# Tracing changes in a nanobody designed against zebrafish Wdr83

The target was WD repeat domain-containing protein 83 (Wdr83) from Danio rerio.

Target sequence: MAFPQPRPQAPQLPQHLWRTVDCQQGAVRAVRFNADGNYLLTCGSDKSLKLWSVSRGTLLKTYSGHGYEVLDADGSYDNSQLCSCSSDKTVILWDVASGQVTRKLRGHAGKVNCVQFNEEATVMLSGSIDGTVRCWDTRSRRMEPIQILDESQDGISSLKVSEHELLTGSVDGRVRRYDLRMGQLQVDYIGSPITCVCFSRDGQCTLSSSLDSTVRLLDKSTGEMLGEYSGHVNKGYKLDCCLTDKDTHVLSCSEDGHVYYWDLVEGSLTLKLPVGKAVVQSLSFHPTEPRLLTSMEGRVQVWGAEPEDAAENES

Starting nanobody, numbered sequentially rather than by an antibody scheme: QVQLVETGGGLVQPGGSLRLSCTASGFTFSTYAMNWVRQAPGKGLEWLSGISSGGSYTSYADSVKGRFTISRDNAKNTLYLQMNSLQPDDTAVYFCARDTSSGWYLEDAFDIWGQGTQVTVSS

This is the structural model for those sequences.
């Protein structure tokens, strides 16, 4: 029995195509890993939400109930629940196993662009073009939000929850960070419509993408800009950005059909990954492994740090 | 009934100014991006400017940058276009149009149009 020699290590960046999934959902507006990274969610312009096995690339379940495009989704930490949001102005809480709608939540005055559970899945948070963030109790039978945040002067494009903090991005060019425990708000002015926000893995920085084709890394506590990443095209689409599993690189979708990778510290372009010839609308990075999901039109691709065939050579 | 009505057109001398208005009814104006488009005699449609649903983001065609200013008053359901330094080649019918992408997705796909208002720049 012979084992292949380890290759000399390049950076552990997902650049090798493992799988292509034609989702049959029209355009896929968002692609998301679940909390453990073993499943992925696809949000379809055909009004469907679908759950897939990452390793097998197989459809596990279709969730139908939205009246228009599904724009974002999230899975609870225990894989028992999903939430989704739509151009139909609603947020839906789903039971994963049965596929049934647990709640269909109304109140937003326009498209709901983003949705996420808090860590304990006791709350869903949703952000809308109506400029509000709404907080919904997942365990209560109430259909009213438990809190409405209306600080934004224009639509909410993106939100992320970490511990007791909520990070939001708005078309008004501001990134807002709420301490939900203490009721405090910090505002960072970027000056161009925000398309995506996230926390660094170590929780010390925030990352934002905006319609000036620039991704920015800020110190969370001071608001000081620590890094600025450009060269991609983001002029008219809500494109995703993220950090790698170990906070070594910054990623962004692009309207030119690539995913861009920059070294976090140096700011230099490390990789321009060719995904296709259309807008790369969404991406999601695996929670703990160098694995990436991309969506482009109706197609989702899974990328890994090494060729999948190389792993199979051991048999 | 969903409706957009443009007003404020007319005859103006070269170098002059006009302010166009577009009043919206029948839908939630504040959750849609809005646009101005014009059509000169014998020519196709030309997109001029767009504004986000909350009014915080604007964009302009190169042909009108620095001369035209788009704005909106969501409390009055009204879209505006301030046109300065007008020249004879600005002569056209001006339309307001509702963006199908609802405020931040600028694909230039417009589902509701006004009837237009004539602007004529002549000495």
């Amino acid at each position: 029995m012979a084992f292949p020699q380890p290759r000399p290590q390049a950076p552990q960046l997902p650049q090798h195509l493992w799988r292509t999934v034609d989702c049959q959902q029209g355009a896929v507006r968002a692609v998301r890993f679940n909390a453990d990274g073993n499943y992925l969610l696809t949000c379809g312009s055909d009004k469907s939400l679908k759950l897939w096995s990452v390793s097998r690339g197989t459809l596990l379940k279709t969730y139908s109930g939205h009246g228009y495009e599904v724009l974002d989704a999230d899975g609870s930490y225990d894989n028992s629940q999903l939430c989704s949001c739509s151009s139909d102005k609603t947020v839906i809480l789903w039971d994963v196993a049965s596929g049934q709608v647990t709640r269909k939540l109304r109140g937003h005055a326009g498209k709901v662009n983003c949705v996420q559970f808090n860590e304990e899945a006791t709350v869903m948070l949703s952000g809308s073009i109506d400029g509000t963030v709404r907080c919904w109790d997942t365990r209560s039978r109430r259909m009213e939000p438990i809190q409405i945040l209306d600080e934004s002067q224009d639509g909410i494009s993106s939100l992320k929850v970490s511990e007791h903090e909520l990070l939001t991005g708005s078309v008004d060019g501001r990134v807002r960070r709420y301490d939900l425990r203490m009721g405090q708000l910090q505002v960072d002015y970027i000056g161009s419509p925000i398309t995506c926000v996230c926390f660094s893995r170590d929780g010390q920085c925030t990352l934002s993408s905006s319609l000036d084709s620039t991704v920015r890394l800020l110190d969370k506590s001071t608001g000081e800009m620590l890094g600025e990443y450009s060269g991609h095209v983001n002029k008219g689409y809500k494109l995703d950005c993220c950090l790698t599993d170990k906070d070594t690189h910054v990623l962004s979708c692009s309207e030119d059909g690539h995913v861009y990778y920059w070294d976090l510290v140096e700011g230099s372009l490390t990789l321009k990954l060719p995904v296709g010839k259309a807008v790369v609308q969404s991406l999601s990075f695996h929670p703990t492994e160098p694995r990436l999901l991309t969506s482009m039109e109706g197609r989702v691709q899974v990328w890994g740090a090494e060729p999948e065939d190389a792993a199979e050579n051991e048999s | 009934q969903v409706q957009l009505v443009e007003t404020g057109g007319g005859l103006v001398q070269p170098g002059g100014s006009l302010r166009l208005s577009c009043t919206a009814s029948g839908f939630t104006f504040s959750t849609y991006a809005m646009n101005w488009v014009r059509q000169a005699p014998g020519k196709g449609l030309e997109w001029l400017s767009g504004i986000s649903s909350g009014g915080s983001y604007t964009s302009y065609a190169d042909s009108v940058k620095g001369r035209f200013t788009i704005s909106r008053d969501n409390a009055k359901n009204t879209l505006y276009l301030q046109m300065n330094s007008l020249q004879p080649d600005d002569t056209a019918v001006y339309f307001c149009a509702r963006d199908t992408s609802s405020g931040w997705y600028l694909e230039d796909a417009f589902d509701i149009w006004g009837q237009g208002t004539q602007v004529t720049v002549s000495s």

Every structure and effect described here was computed by a prediction model, not measured.

## 1. Tryptophan 104 to glutamate

The predicted effect of changing tryptophan 104 to glutamate in the binder's CDR3 loop was weaker binding. Trp104 had hydrogen-bonded to the target's Asn113 and rested against Ile129, Val171 and Lys238. In a shifted pose, Glu104 formed a salt bridge with target Arg29 but sat near the similarly charged Glu297. The salt bridge apparently could not repay the lost ring, and the starting design remained the parent sequence, the base for further changes.

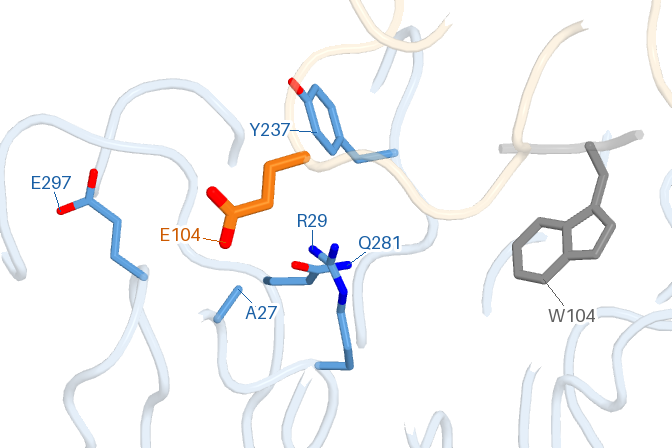
Tryptophan 104 (gray) to glutamate (orange), with target Ala27, Arg29, Tyr237, Gln281 and Glu297 in blue. Here and below, any dashes link polar atoms that lie close in one sampled model; some don't hold up in repeat predictions, and the text doesn't count them.

## 2. Glycine 103 to tryptophan

Against the parent sequence, glycine 103 to tryptophan in CDR3 gave stronger predicted binding. Gly103 had only grazed target Ile129, whereas Trp103 lay against target Leu211. Covering that hydrophobic side chain with a large ring plausibly explained the gain. The change was carried forward.

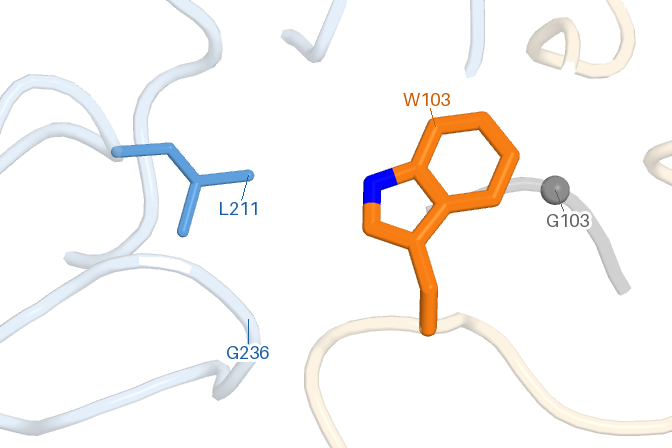
Glycine 103 to tryptophan, with target Leu211 and Gly236.

## 3. Leucine 106 to tyrosine

Leucine 106 to tyrosine in CDR3 seemed inconsequential for modelled binding. Leu106 had leaned on target Tyr237; Tyr106 also reached the target's Arg29 and hydrogen-bonded to Gln281. However, binder Trp104 lost its packing against target Lys238, so gains and losses may have cancelled. The change was not kept.

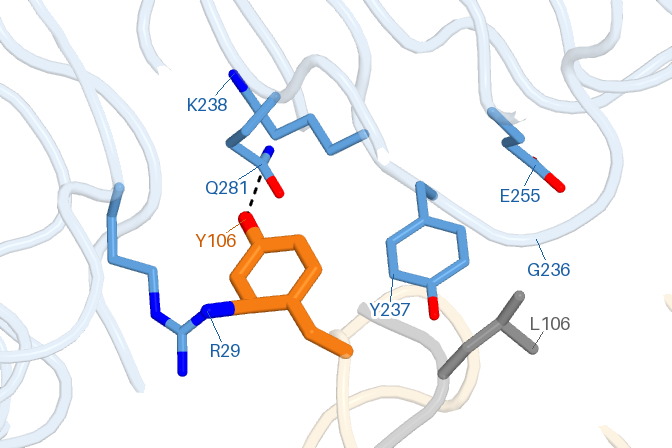
Leucine 106 to tyrosine, with target residues including Arg29, Tyr237 and Gln281.

## 4. Tryptophan 104 to glutamate, leucine 106 to phenylalanine

The variant combining tryptophan 104 to glutamate with leucine 106 to phenylalanine probably bound less tightly than the parent sequence in the prediction. Trp104 had contacted the target's Val171, Tyr237 and Lys238. Glu104 again paired with target Arg29, this time near the acidic Glu69, while Phe106 made a backbone hydrogen bond to target Tyr237. The resemblance to the first variant pointed toward the glutamate, without proving it responsible. Neither change was kept.

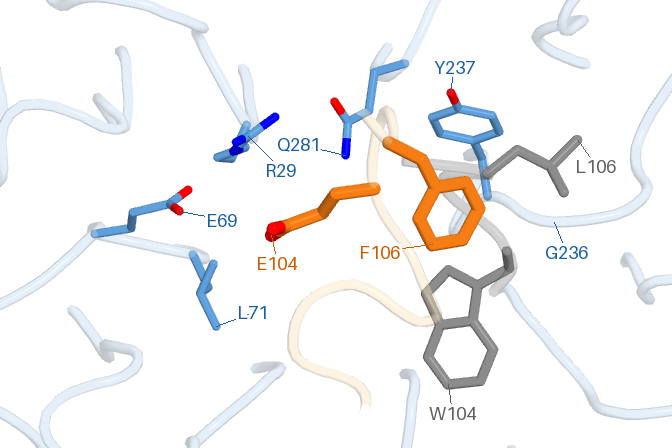
Tryptophan 104 to glutamate and leucine 106 to phenylalanine, with target residues including Arg29, Glu69 and Tyr237.

## 5. Alanine 33 to tryptophan, serine 101 to aspartate, tryptophan 104 to glutamate

The outcome of alanine 33 to tryptophan, serine 101 to aspartate and tryptophan 104 to glutamate was a predicted gain in binding. In CDR1, Trp33 reached target Val171, where Ala33 had made no lasting contact. In CDR3, Asp101 turned a glancing contact with target Lys111 into a salt bridge. Glu104 lay against target Tyr237 and bonded backbone to backbone with Gly236.

Binder Trp103 also settled against the target's Ser157, Thr195 and Lys238. Other tryptophans thus covered surface that Trp104 had occupied, perhaps making its loss affordable. No change could be credited alone, and all three entered the parent sequence.

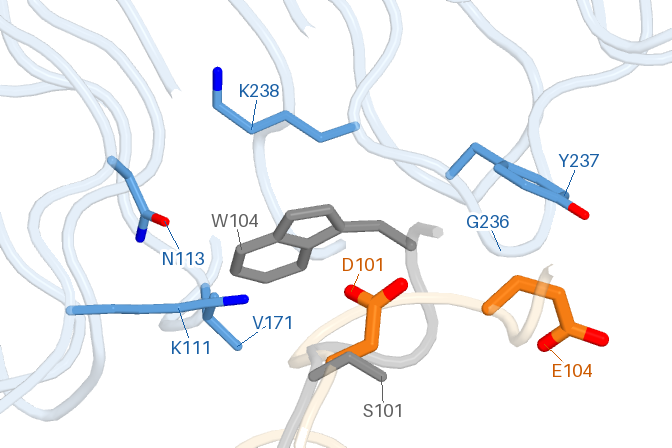
Tryptophan 104 to glutamate and serine 101 to aspartate, with target residues including Lys111, Gly236 and Tyr237.

## 6. Tyrosine 105 to leucine

The expected effect of tyrosine 105 to leucine in CDR3 was neither stronger nor weaker binding. Tyr105 had no persistent target contact in this parent sequence, and Leu105 merely brushed target Gly236, so there was seemingly little to lose or gain. Tyrosine stayed.

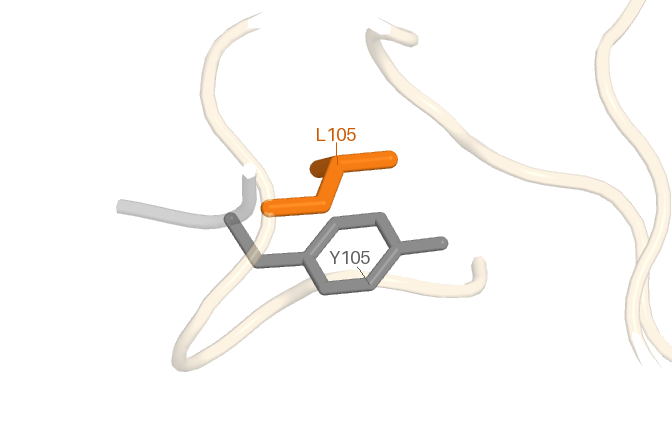
Tyrosine 105 to leucine, with no target residue near enough to draw.

## 7. Serine 56 to threonine, leucine 106 to phenylalanine

Compared with the parent sequence, serine 56 to threonine with leucine 106 to phenylalanine was predicted to be equivalent. In CDR2, Thr56 retained a hydroxyl and preserved serine's hydrogen bonds to target Asp154, while also touching Gln153. Phe106 reached the target's Ala27 and Arg29, but binder Trp103 came away from target Thr195 and Leu211, a possible offset. Both changes were set aside.

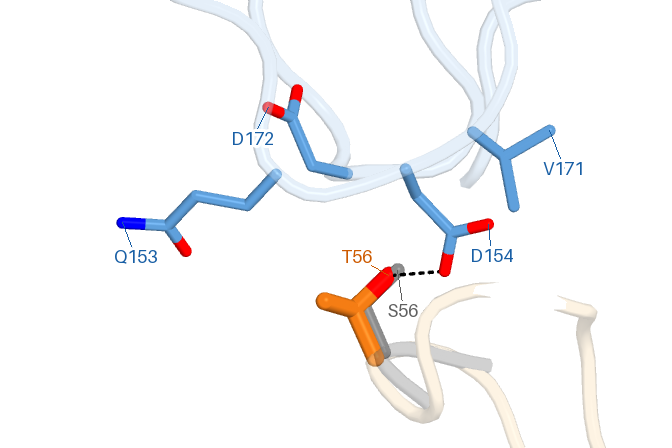
Serine 56 to threonine, with target Gln153, Asp154, Val171 and Asp172.

## 8. Threonine 31 to histidine

Placed in the parent sequence, threonine 31 to histidine in CDR1 appeared highly unfavorable to predicted binding. Thr31 had fitted against the target's loop residues Ala109, Gly110 and Asp130. His31 hydrogen-bonded to the Ala109 backbone but lost Gly110. Elsewhere, binder Ser53 and Tyr57 parted from target Ile129 and Leu211, respectively. The ring may have been too bulky here, disturbing the neighboring CDR2. Threonine was retained.

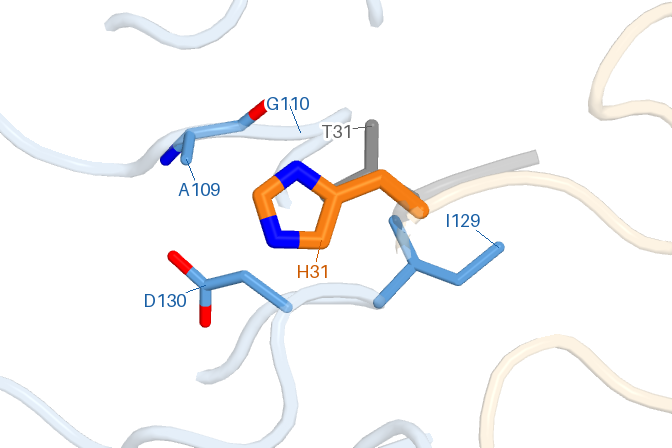
Threonine 31 to histidine, with target Ala109, Gly110, Ile129 and Asp130.

## 9. Serine 56 to threonine, tyrosine 105 to methionine, leucine 106 to phenylalanine

The variant with serine 56 to threonine, tyrosine 105 to methionine and leucine 106 to phenylalanine was predicted to bind about as tightly as the parent sequence. Thr56 again maintained the bonds to target Asp154. Met105 only skimmed target Tyr237 and Phe106 found no stable partner, so both contributed about as little contact as the residues they replaced. None of the changes was adopted.

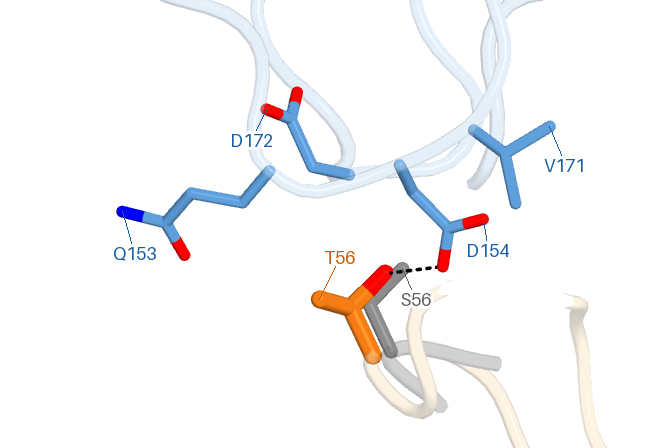
Serine 56 to threonine in this variant, beside target Gln153, Asp154, Val171 and Asp172.

## 10. Aspartate 99 to serine, serine 102 to glutamate, isoleucine 112 to serine

Changing aspartate 99 to serine, serine 102 to glutamate and isoleucine 112 to serine, all in CDR3, brought a gain in computed binding. Ser102 had hydrogen-bonded to target Lys111. The longer, charged Glu102 formed a salt bridge with that lysine, touched Ile129 and hydrogen-bonded to Asn113. Binder Tyr105 now also engaged the target's Arg29 and Tyr237.

Binder positions 99 and 112 had no lasting target contact before or after. Glu102 offered the most visible explanation, but the serines could have influenced the loop's shape. All three changes were carried forward.

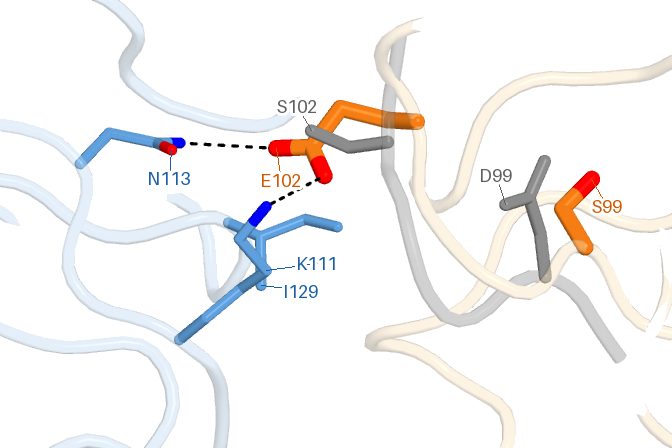
Serine 102 to glutamate and aspartate 99 to serine, with target Lys111, Asn113 and Ile129.

## 11. Serine 59 to tyrosine

Serine 59 to tyrosine in CDR2 was expected to make binding neither stronger nor weaker. Neither side chain consistently reached the target, which presumably left the added ring nothing to cover. The parent sequence stood.

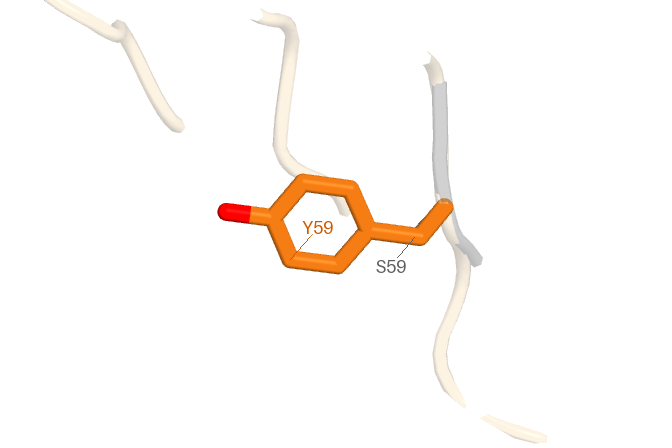
Serine 59 to tyrosine, with no target residue close enough to show.

## 12. Serine 30 to arginine, threonine 100 to proline, leucine 106 to phenylalanine

Set against the parent sequence, serine 30 to arginine, threonine 100 to proline and leucine 106 to phenylalanine gave equivalent predicted binding. Unlike serine, Arg30 in CDR1 just reached the target's Ala109 and Asp130. Binder position 100 stayed out of contact, and Phe106, like leucine, only grazed target Glu69. These marginal contacts fitted the outcome, and nothing was kept.

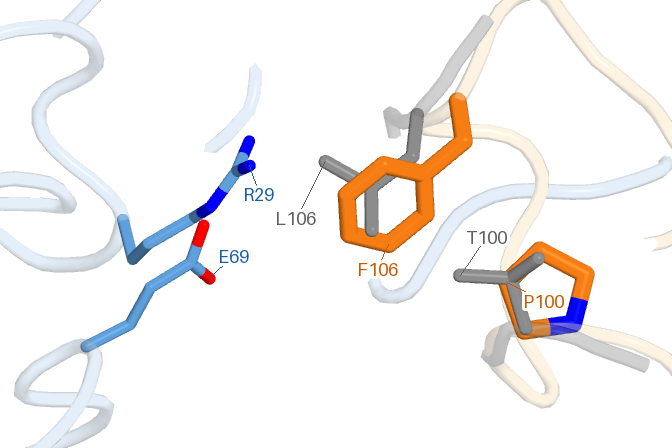
Leucine 106 to phenylalanine and threonine 100 to proline, with target Arg29 and Glu69.

## 13. Tyrosine 105 to leucine, aspartate 108 to glycine

Tyrosine 105 to leucine with aspartate 108 to glycine, both in CDR3, seemed unfavorable to modelled binding. By now Tyr105 lay against the target's Arg29, Tyr237 and Gln281 and hydrogen-bonded to the Lys238 backbone. Leu105 contacted only target Gly236, and binder Glu104 lost its backbone bonds to that loop.

The same leucine had been harmless in variant 6, suggesting that tyrosine mattered once it was engaged. Position 108 had no steady target contact either way, but glycine there might also have loosened CDR3. Both changes were dropped.

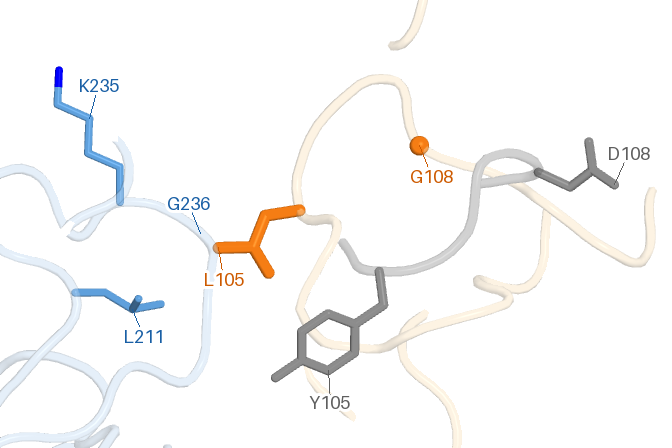
Tyrosine 105 to leucine and aspartate 108 to glycine, with target Leu211, Lys235 and Gly236.

## 14. Serine 30 to arginine

The variant with serine 30 to arginine alone was predicted to bind less tightly than the parent sequence. Arg30 again only brushed the target's Ala109 and Asp130, while binder Asp101 lost its salt bridge to target Lys111. The contacts did not explain that indirect loss, or why arginine had been tolerated in variant 12. Serine stayed.

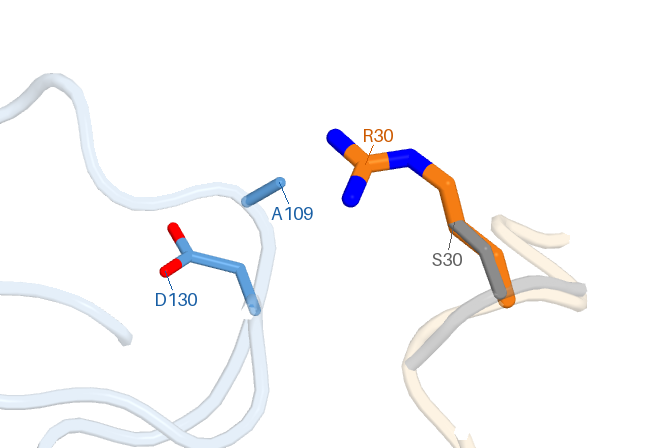
Serine 30 to arginine, with target Ala109 and Asp130.

## 15. Glycine 54 to glutamate, serine 56 to histidine, tyrosine 105 to glutamine

The outcome of glycine 54 to glutamate, serine 56 to histidine and tyrosine 105 to glutamine was a large loss of predicted binding. Glu54 and His56 kept hydrogen bonds to target Asp154 and added contact with Gln153, but binder Ser53 lost its bond to Asp154. Gln105 gave up the tyrosine's contacts and scarcely reached target Gly236. Crowding in CDR2, an acid beside Asp154 and the missing ring could each have contributed. None of the changes was kept.

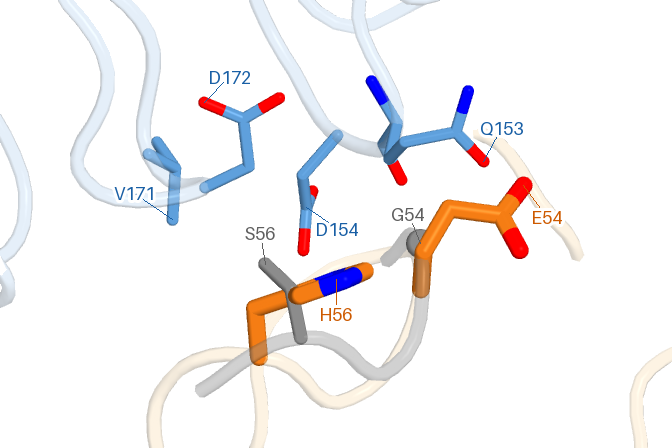
Serine 56 to histidine and glycine 54 to glutamate, with target Gln153, Asp154, Val171 and Asp172.

## What this target wants from a binder

Variant 10 was the best overall, with a confidently modelled interface and far better predicted binding than the start. Its new residues were Trp33, Ser99, Asp101, Glu102, Trp103, Glu104 and Ser112.

Final sequence: QVQLVETGGGLVQPGGSLRLSCTASGFTFSTYWMNWVRQAPGKGLEWLSGISSGGSYTSYADSVKGRFTISRDNAKNTLYLQMNSLQPDDTAVYFCARSTDEWEYLEDAFDSWGQGTQVTVSS

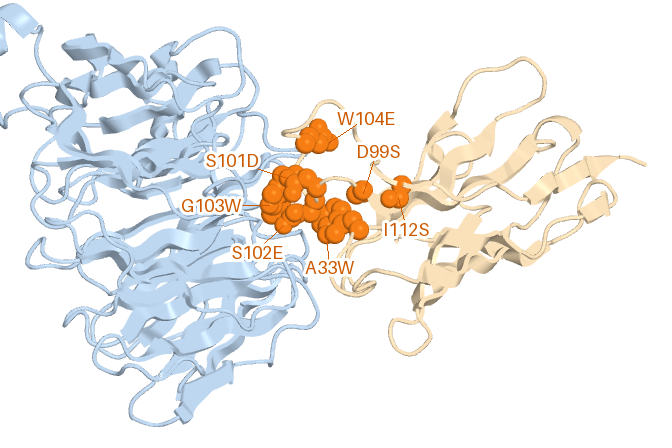
The final complex, with the target pale blue, the binder pale orange and side chains that differ from the start as orange spheres.

In CDR3, the predictions favored acids at 101 and 102 facing target Lys111, and tryptophan at 103, which finally lay against the target's Ser157, Thr195, Tyr237 and Lys238. Only that tryptophan's benefit was shown in isolation. Binder Glu104 held the target's Gly236 and Tyr237 through backbone bonds, and tyrosine appeared to suit position 105 once it reached target Arg29, Tyr237 and Gln281.

In CDR1, they favored compact threonine over histidine at 31, and the best design placed Trp33 over target Val171. In CDR2, the small serines and glycines from 52 to 56 supplied hydrogen bonds to target Asp154, with threonine tolerated at 56, while Tyr57 covered target Pro193.

Aromatic replacements at binder positions 59 and 106 offered no predicted gain. The predictions argued against arginine alone at 30, against replacing Trp104 with glutamate without compensating contacts, and most strongly against histidine at 31 or bulkier residues at 54 and 56 combined with the loss of Tyr105.